User: The target is a MoaF-like domain-containing protein from Flavobacterium kingsejongi, and the binder is a nanobody.

Target sequence: MGMKNYALISALSFAFLVSCQQKQEPKEAKAVTALTKPIVLSGKKIHYDYGDSQYEVTVKNDTLLRWESLSGTSKGTTGEERYYRQDIAPGIIFISWIEKDGLGVSQVVNWNTHVVNSYLRIKNEIIPISGTVTEVQ

Starting nanobody: DVQLVESGGGLVQPGGSLRLSCAASESADLEYRMAWYRQGPGEQRELVAVITYGGATFYADSVKGRFTISRDNAKNMVYLLMSNLRPEDTAVYYCNRYDDIPWGQGTQVTVSS

In silico complex, binder last:
Amino acid sequence: MGMKNYALISALSFAFLVSCQQKQEPKEAKAVTALTKPIVLSGKKIHYDYGDSQYEVTVKNDTLLRWESLSGTSKGTTGEERYYRQDIAPGIIFISWIEKDGLGVSQVVNWNTHVVNSYLRIKNEIIPISGTVTEVQ
Amino acid sequence: DVQLVESGGGLVQPGGSLRLSCAASESADLEYRMAWYRQGPGEQRELVAVITYGGATFYADSVKGRFTISRDNAKNMVYLLMSNLRPEDTAVYYCNRYDDIPWGQGTQVTVSS
């Protein structure tokens, strides 16, 4: 029933709030990604700090990155992965890759706040982790 | 054929500690996520802990805070450090590539006073 009608008959107070939200329709058209310069990741080295674990990611080009574990008993372990990105808002990137051991990494990196939220997926497990990112070079 | 050999089990008193080891014959066998499982008498095998190649870890709620999974890629080893052991931790413990290969013989852990 996805009509763009903002008049909801049976819920007076709720329909009134929906009408206020509909007043903002021109703003969604103004949130145009065309005004946003894409963040260049190629050539960057990024430090990830999840608190108890730390990683460094070197973005080699538009399709490849190298990660290195900087903490724990896996310190010094590395891998190279093909990655994929979607620009979802100004300064906010959705980036994903699959590691050779089947670990799926999907993360939203907000370069305006330097916050990263990641889902680590392996088989039937999904582990949310979050932390901060810092460009090293 | 991937072959993993579990060791380090034994008899321990409640509150005690043990370190289990999982040895692989070749380093390529451990360029994967690794996991420990356990199976008590008459029970199904259950997941205990997972470690990814990059070192991220996951634990079953029943062992969180007491068990630590780790790996030493240079030695082709995966470990399970078990602390504050309880009688309900009594089981045969197995390592695997997160259920991707045939099971080994396991190593028996018995927690009893």

Where do they meet?

Model: The structures and all effects on binding here are computed predictions, not measurements. With each chain numbered sequentially, the site spans target strands carrying Y55, W67, T77, L103, L120, I122, E125 and I127, and loops carrying S74, D101 and K123. The nanobody's CDR2 lies against the strands, CDR1 meets target D101, and CDR3 reaches target I122 and K123.

User: What does Y98R in CDR3 do?

Model: Predicted affinity falls sharply. Binder Y98 rests against target I122 and K123 and makes a backbone hydrogen bond to K123. With arginine, the nanobody has no reliable placement. A positive charge probably makes a poor substitute for an aromatic ring beside that lysine.

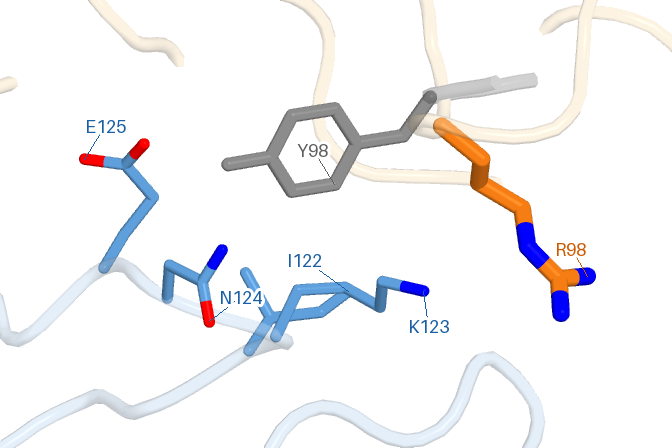
Y98R beside target I122, K123 and E125, with the old side chain gray, the new one orange and target residues blue. These views use one predicted model apiece and draw its polar contacts as dashes; some don't hold up in repeat predictions, and the text doesn't count them.

User: And F58M in CDR2?

Model: Predicted affinity is about unchanged, so the parent sequence stays. Methionine retains phenylalanine's contacts with target I122 and I127 and adds E125. Binder T52 gains contact with target I122 while binder R33 loses it, and binder Y98 loses its backbone hydrogen bond. The gains and losses may cancel.

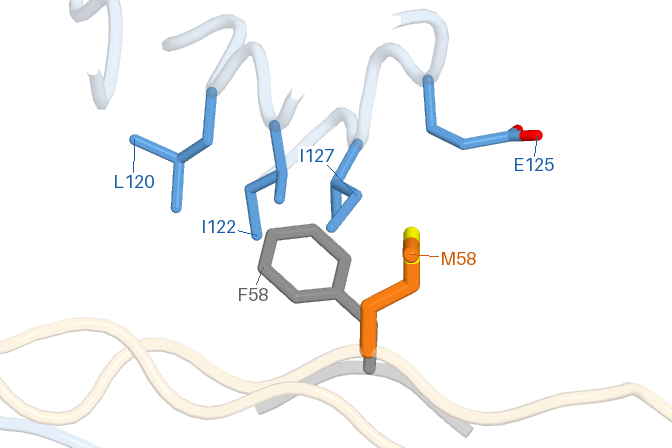
F58M with target L120, I122, E125 and I127.

User: What about G55N in the same loop?

Model: Predicted affinity falls. The glycine only grazes target Y55 and S74, and the variant's binding position is uncertain. Asparagine may be too large for this spot.

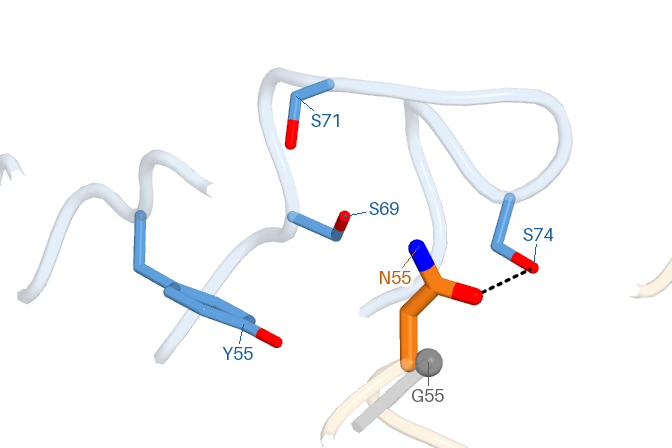
G55N near target Y55, S69, S71 and S74.

User: How does D100K in CDR3 fare?

Model: There is a large fall in predicted affinity. Binder D100 has no persistent target contact, yet lysine leaves the complex without a dependable arrangement. Reversing the charge near target K123 could be unfavorable, though no lost contact establishes that.

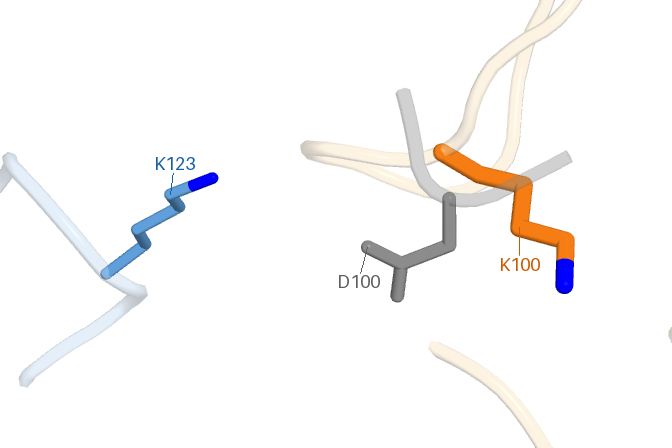
D100K and target K123.

User: What happens with E31Y in CDR1?

Model: Predicted affinity falls. The glutamate has no regular partner on the target, and the tyrosine variant cannot be placed confidently, so contacts do not explain this result.

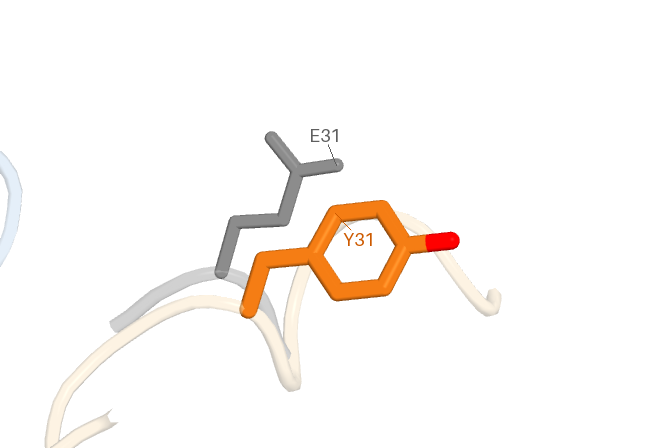
E31Y, with no target residue close enough to draw.

User: And A56V in CDR2?

Model: Predicted affinity rises, and this variant becomes the parent sequence. Alanine merely brushes target Y55 and L120, whereas valine sits against target L103 and L120. Its two extra methyl groups plausibly fill space over these hydrophobic leucines.

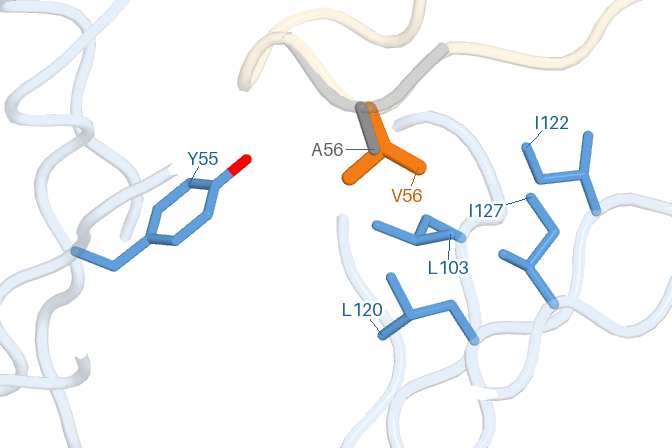
A56V among target Y55, L103, L120, I122 and I127.

User: What does V50W in CDR2 do?

Model: Against the new parent sequence, predicted affinity falls. Valine scarcely reaches target I122, while tryptophan presses on both I122 and E125. However, binder Y32 and R33 lose their packing against target D101, and R33 loses its hydrogen bond to that residue's backbone. The bulky ring seems to gain local contact at CDR1's expense.

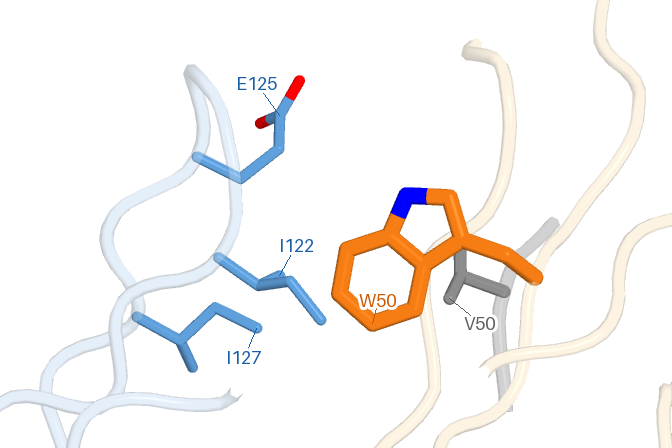
V50W beside target I122, E125 and I127.

User: How about G55Y?

Model: Predicted affinity falls steeply. Glycine's light contact with target Y55 and S74 gives way to an uncertain placement of the nanobody. As with asparagine, crowding is a likely cause.

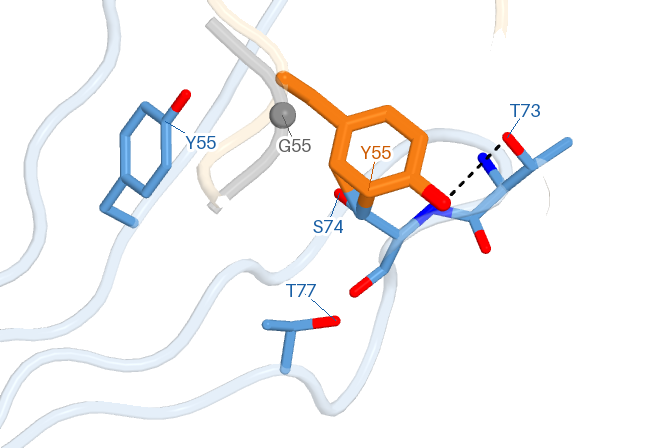
Binder G55Y near target Y55, T73, S74 and T77.

User: And Y32K in CDR1?

Model: This variant's predicted affinity falls. Tyrosine lies against target D101, but lysine hardly meets it. Opposite charges help most when geometry brings them together, and here the ring's packing appears more useful.

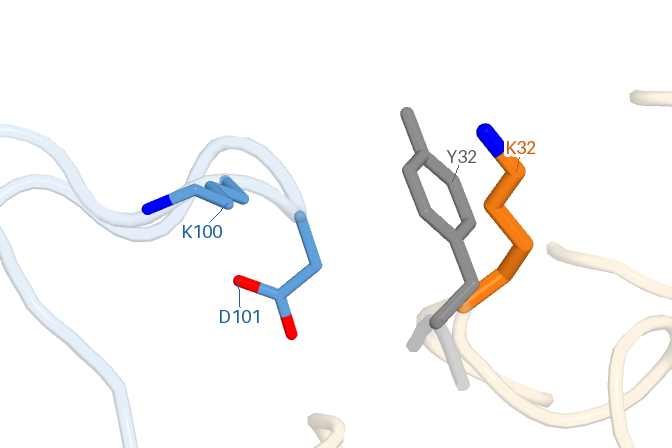
Y32K with target K100 and D101.

User: What about G55M?

Model: Predicted affinity falls a long way. Where glycine skims target Y55 and S74, methionine yields no trustworthy binding arrangement. Polar, aromatic and flexible hydrophobic replacements all fare poorly, which points to size more than chemistry.

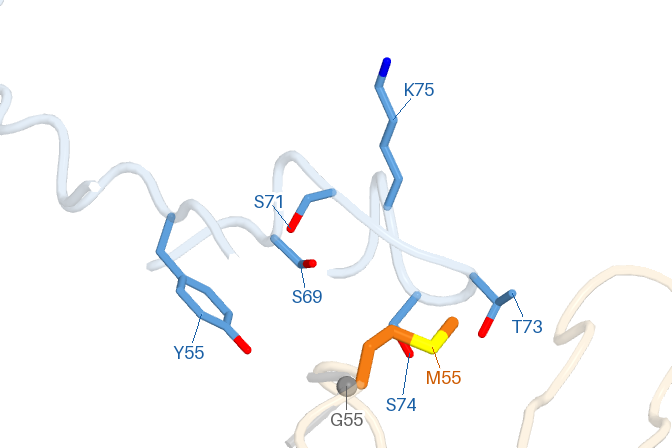
G55M laid onto the parent sequence's pose, near target Y55, S69, T73 and S74.

User: What does I101D in CDR3 do?

Model: Predicted affinity rises, so the edit joins A56V in the parent sequence. Neither isoleucine nor aspartate holds a consistent target contact, leaving no direct explanation. Overall charge may matter: this edit makes the binder more negative, while Y98R, D100K, E31Y and Y32K all shift it the other way.

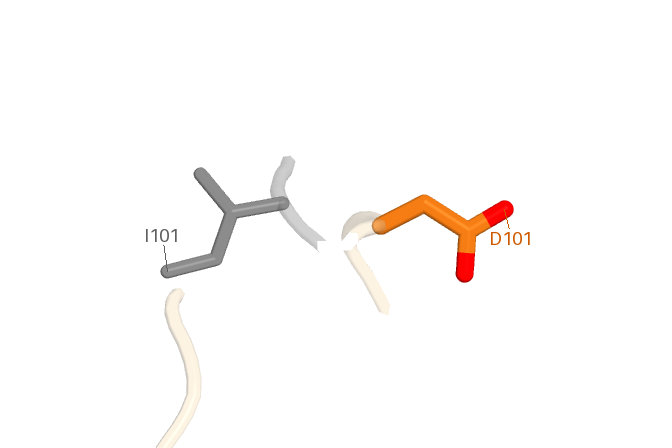
Binder I101D, with no target residue near enough to show.

User: And G55A?

Model: Predicted affinity holds roughly level, and the parent sequence keeps glycine. Alanine makes the same faint contacts with target Y55 and S74. There seems to be room for a methyl group, but little to gain from it.

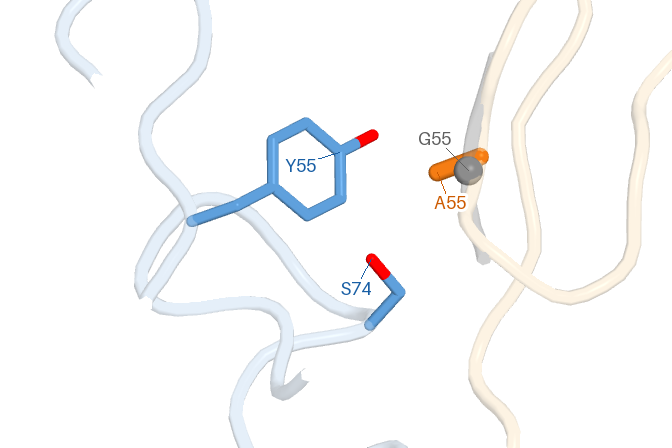
G55A beside target Y55 and S74.

User: How does F58W fare?

Model: Predicted affinity falls heavily. In the current parent sequence, phenylalanine touches target I122, E125 and I127. Tryptophan keeps only the latter two, and binder Y98 loses its backbone hydrogen bond to target K123. F58M loses that bond too without a clear penalty, so the larger ring's fit is the likelier problem.

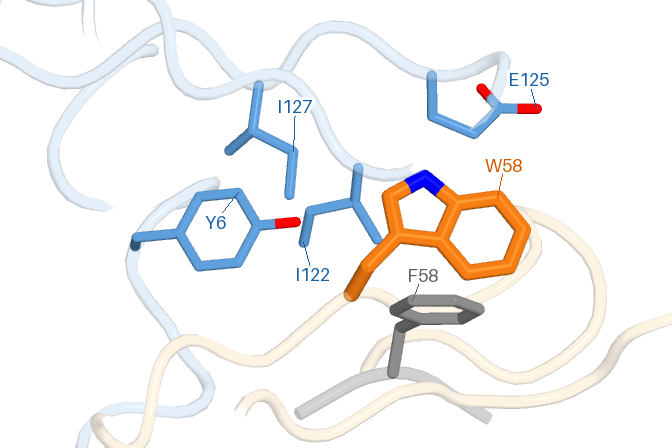
F58W with target Y6, I122, E125 and I127.

User: What happens with V56Y?

Model: Predicted affinity falls, so valine stays. Valine here contacts target L120, while tyrosine spreads across target Y55, L103, L120 and I129. Touching more residues need not mean fitting better: this position seems to suit something larger than alanine but more compact and less polar than tyrosine.

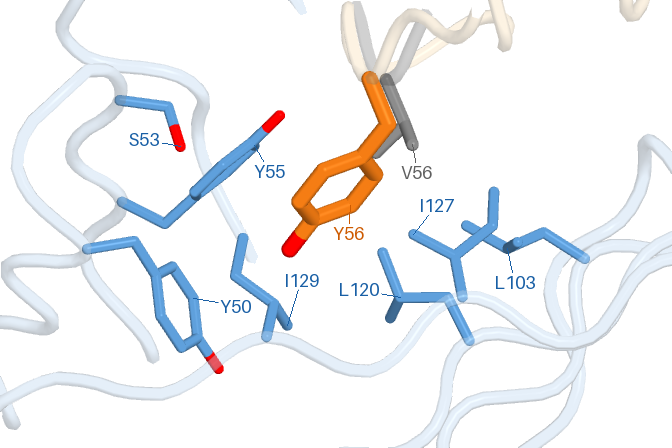
V56Y among target Y55, L103, L120 and I129.

User: And G54A in CDR2?

Model: Predicted affinity rises, and the edit enters the parent sequence. Alanine preserves glycine's backbone hydrogen bond to target Y55 and adds packing against target W67. Binder R33 also gains a backbone hydrogen bond to target D101. The methyl group probably fills a small gap by the tryptophan and may steady the loop.

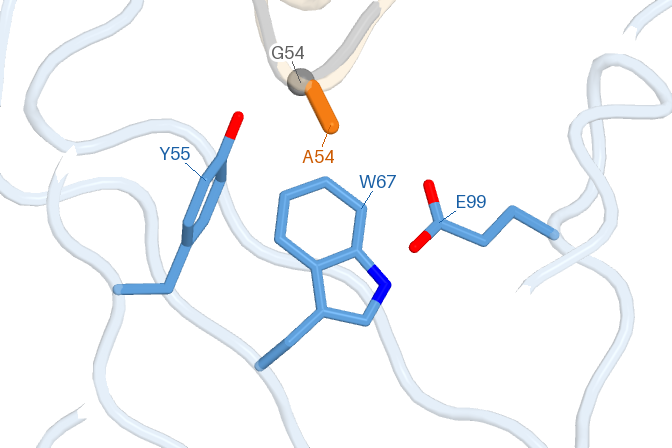
G54A beside target Y55, W67 and E99.

User: Which variant ranks best overall?

Model: The one combining G54A, A56V and I101D. Its predicted affinity is far above the starting nanobody's, and its interface is modelled with confidence.

Its sequence: DVQLVESGGGLVQPGGSLRLSCAASESADLEYRMAWYRQGPGEQRELVAVITYAGVTFYADSVKGRFTISRDNAKNMVYLLMSNLRPEDTAVYYCNRYDDDPWGQGTQVTVSS

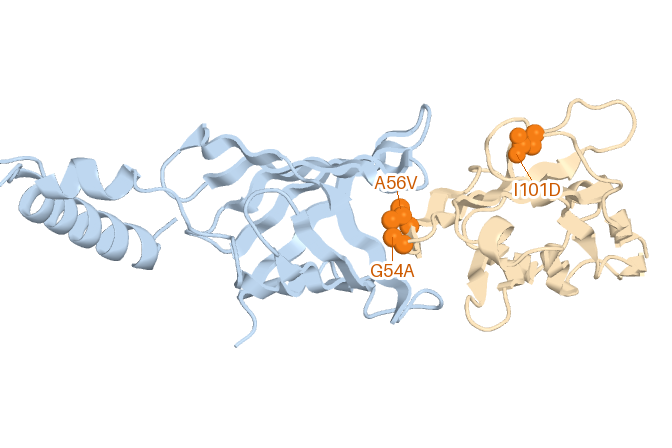
The whole final complex, with the target pale blue, the binder pale orange and side chains that differ from the start as orange spheres.

User: What does this target want from a binder?

Model: The predictions favor a closely fitted CDR2. That means alanine at binder position 54 against target W67, a compact hydrophobic valine at 56 against target L120, and phenylalanine or methionine at 58 by target E125 and I127. Binder position 55 does best with glycine or alanine. On either side, the predictions favor tyrosine at binder position 32 against target D101, and at 98 against target I122 and K123.

Other modelled contacts come from positions no edit probes. Binder R33 and Y53 hydrogen-bond to target D101, binder T52 rests on target L103, and binder D99 forms a salt bridge with target K123. Framework residues S70 and R71 meet target T73, and framework N73 hydrogen-bonds to target T77.

The predictions also favor acidic residues at binder positions 31, 100 and 101, despite their lack of steady contacts. They disfavor positive replacements at 32, 98 and 100, tryptophan at 50 or 58, tyrosine at 56, and side chains larger than alanine at 55.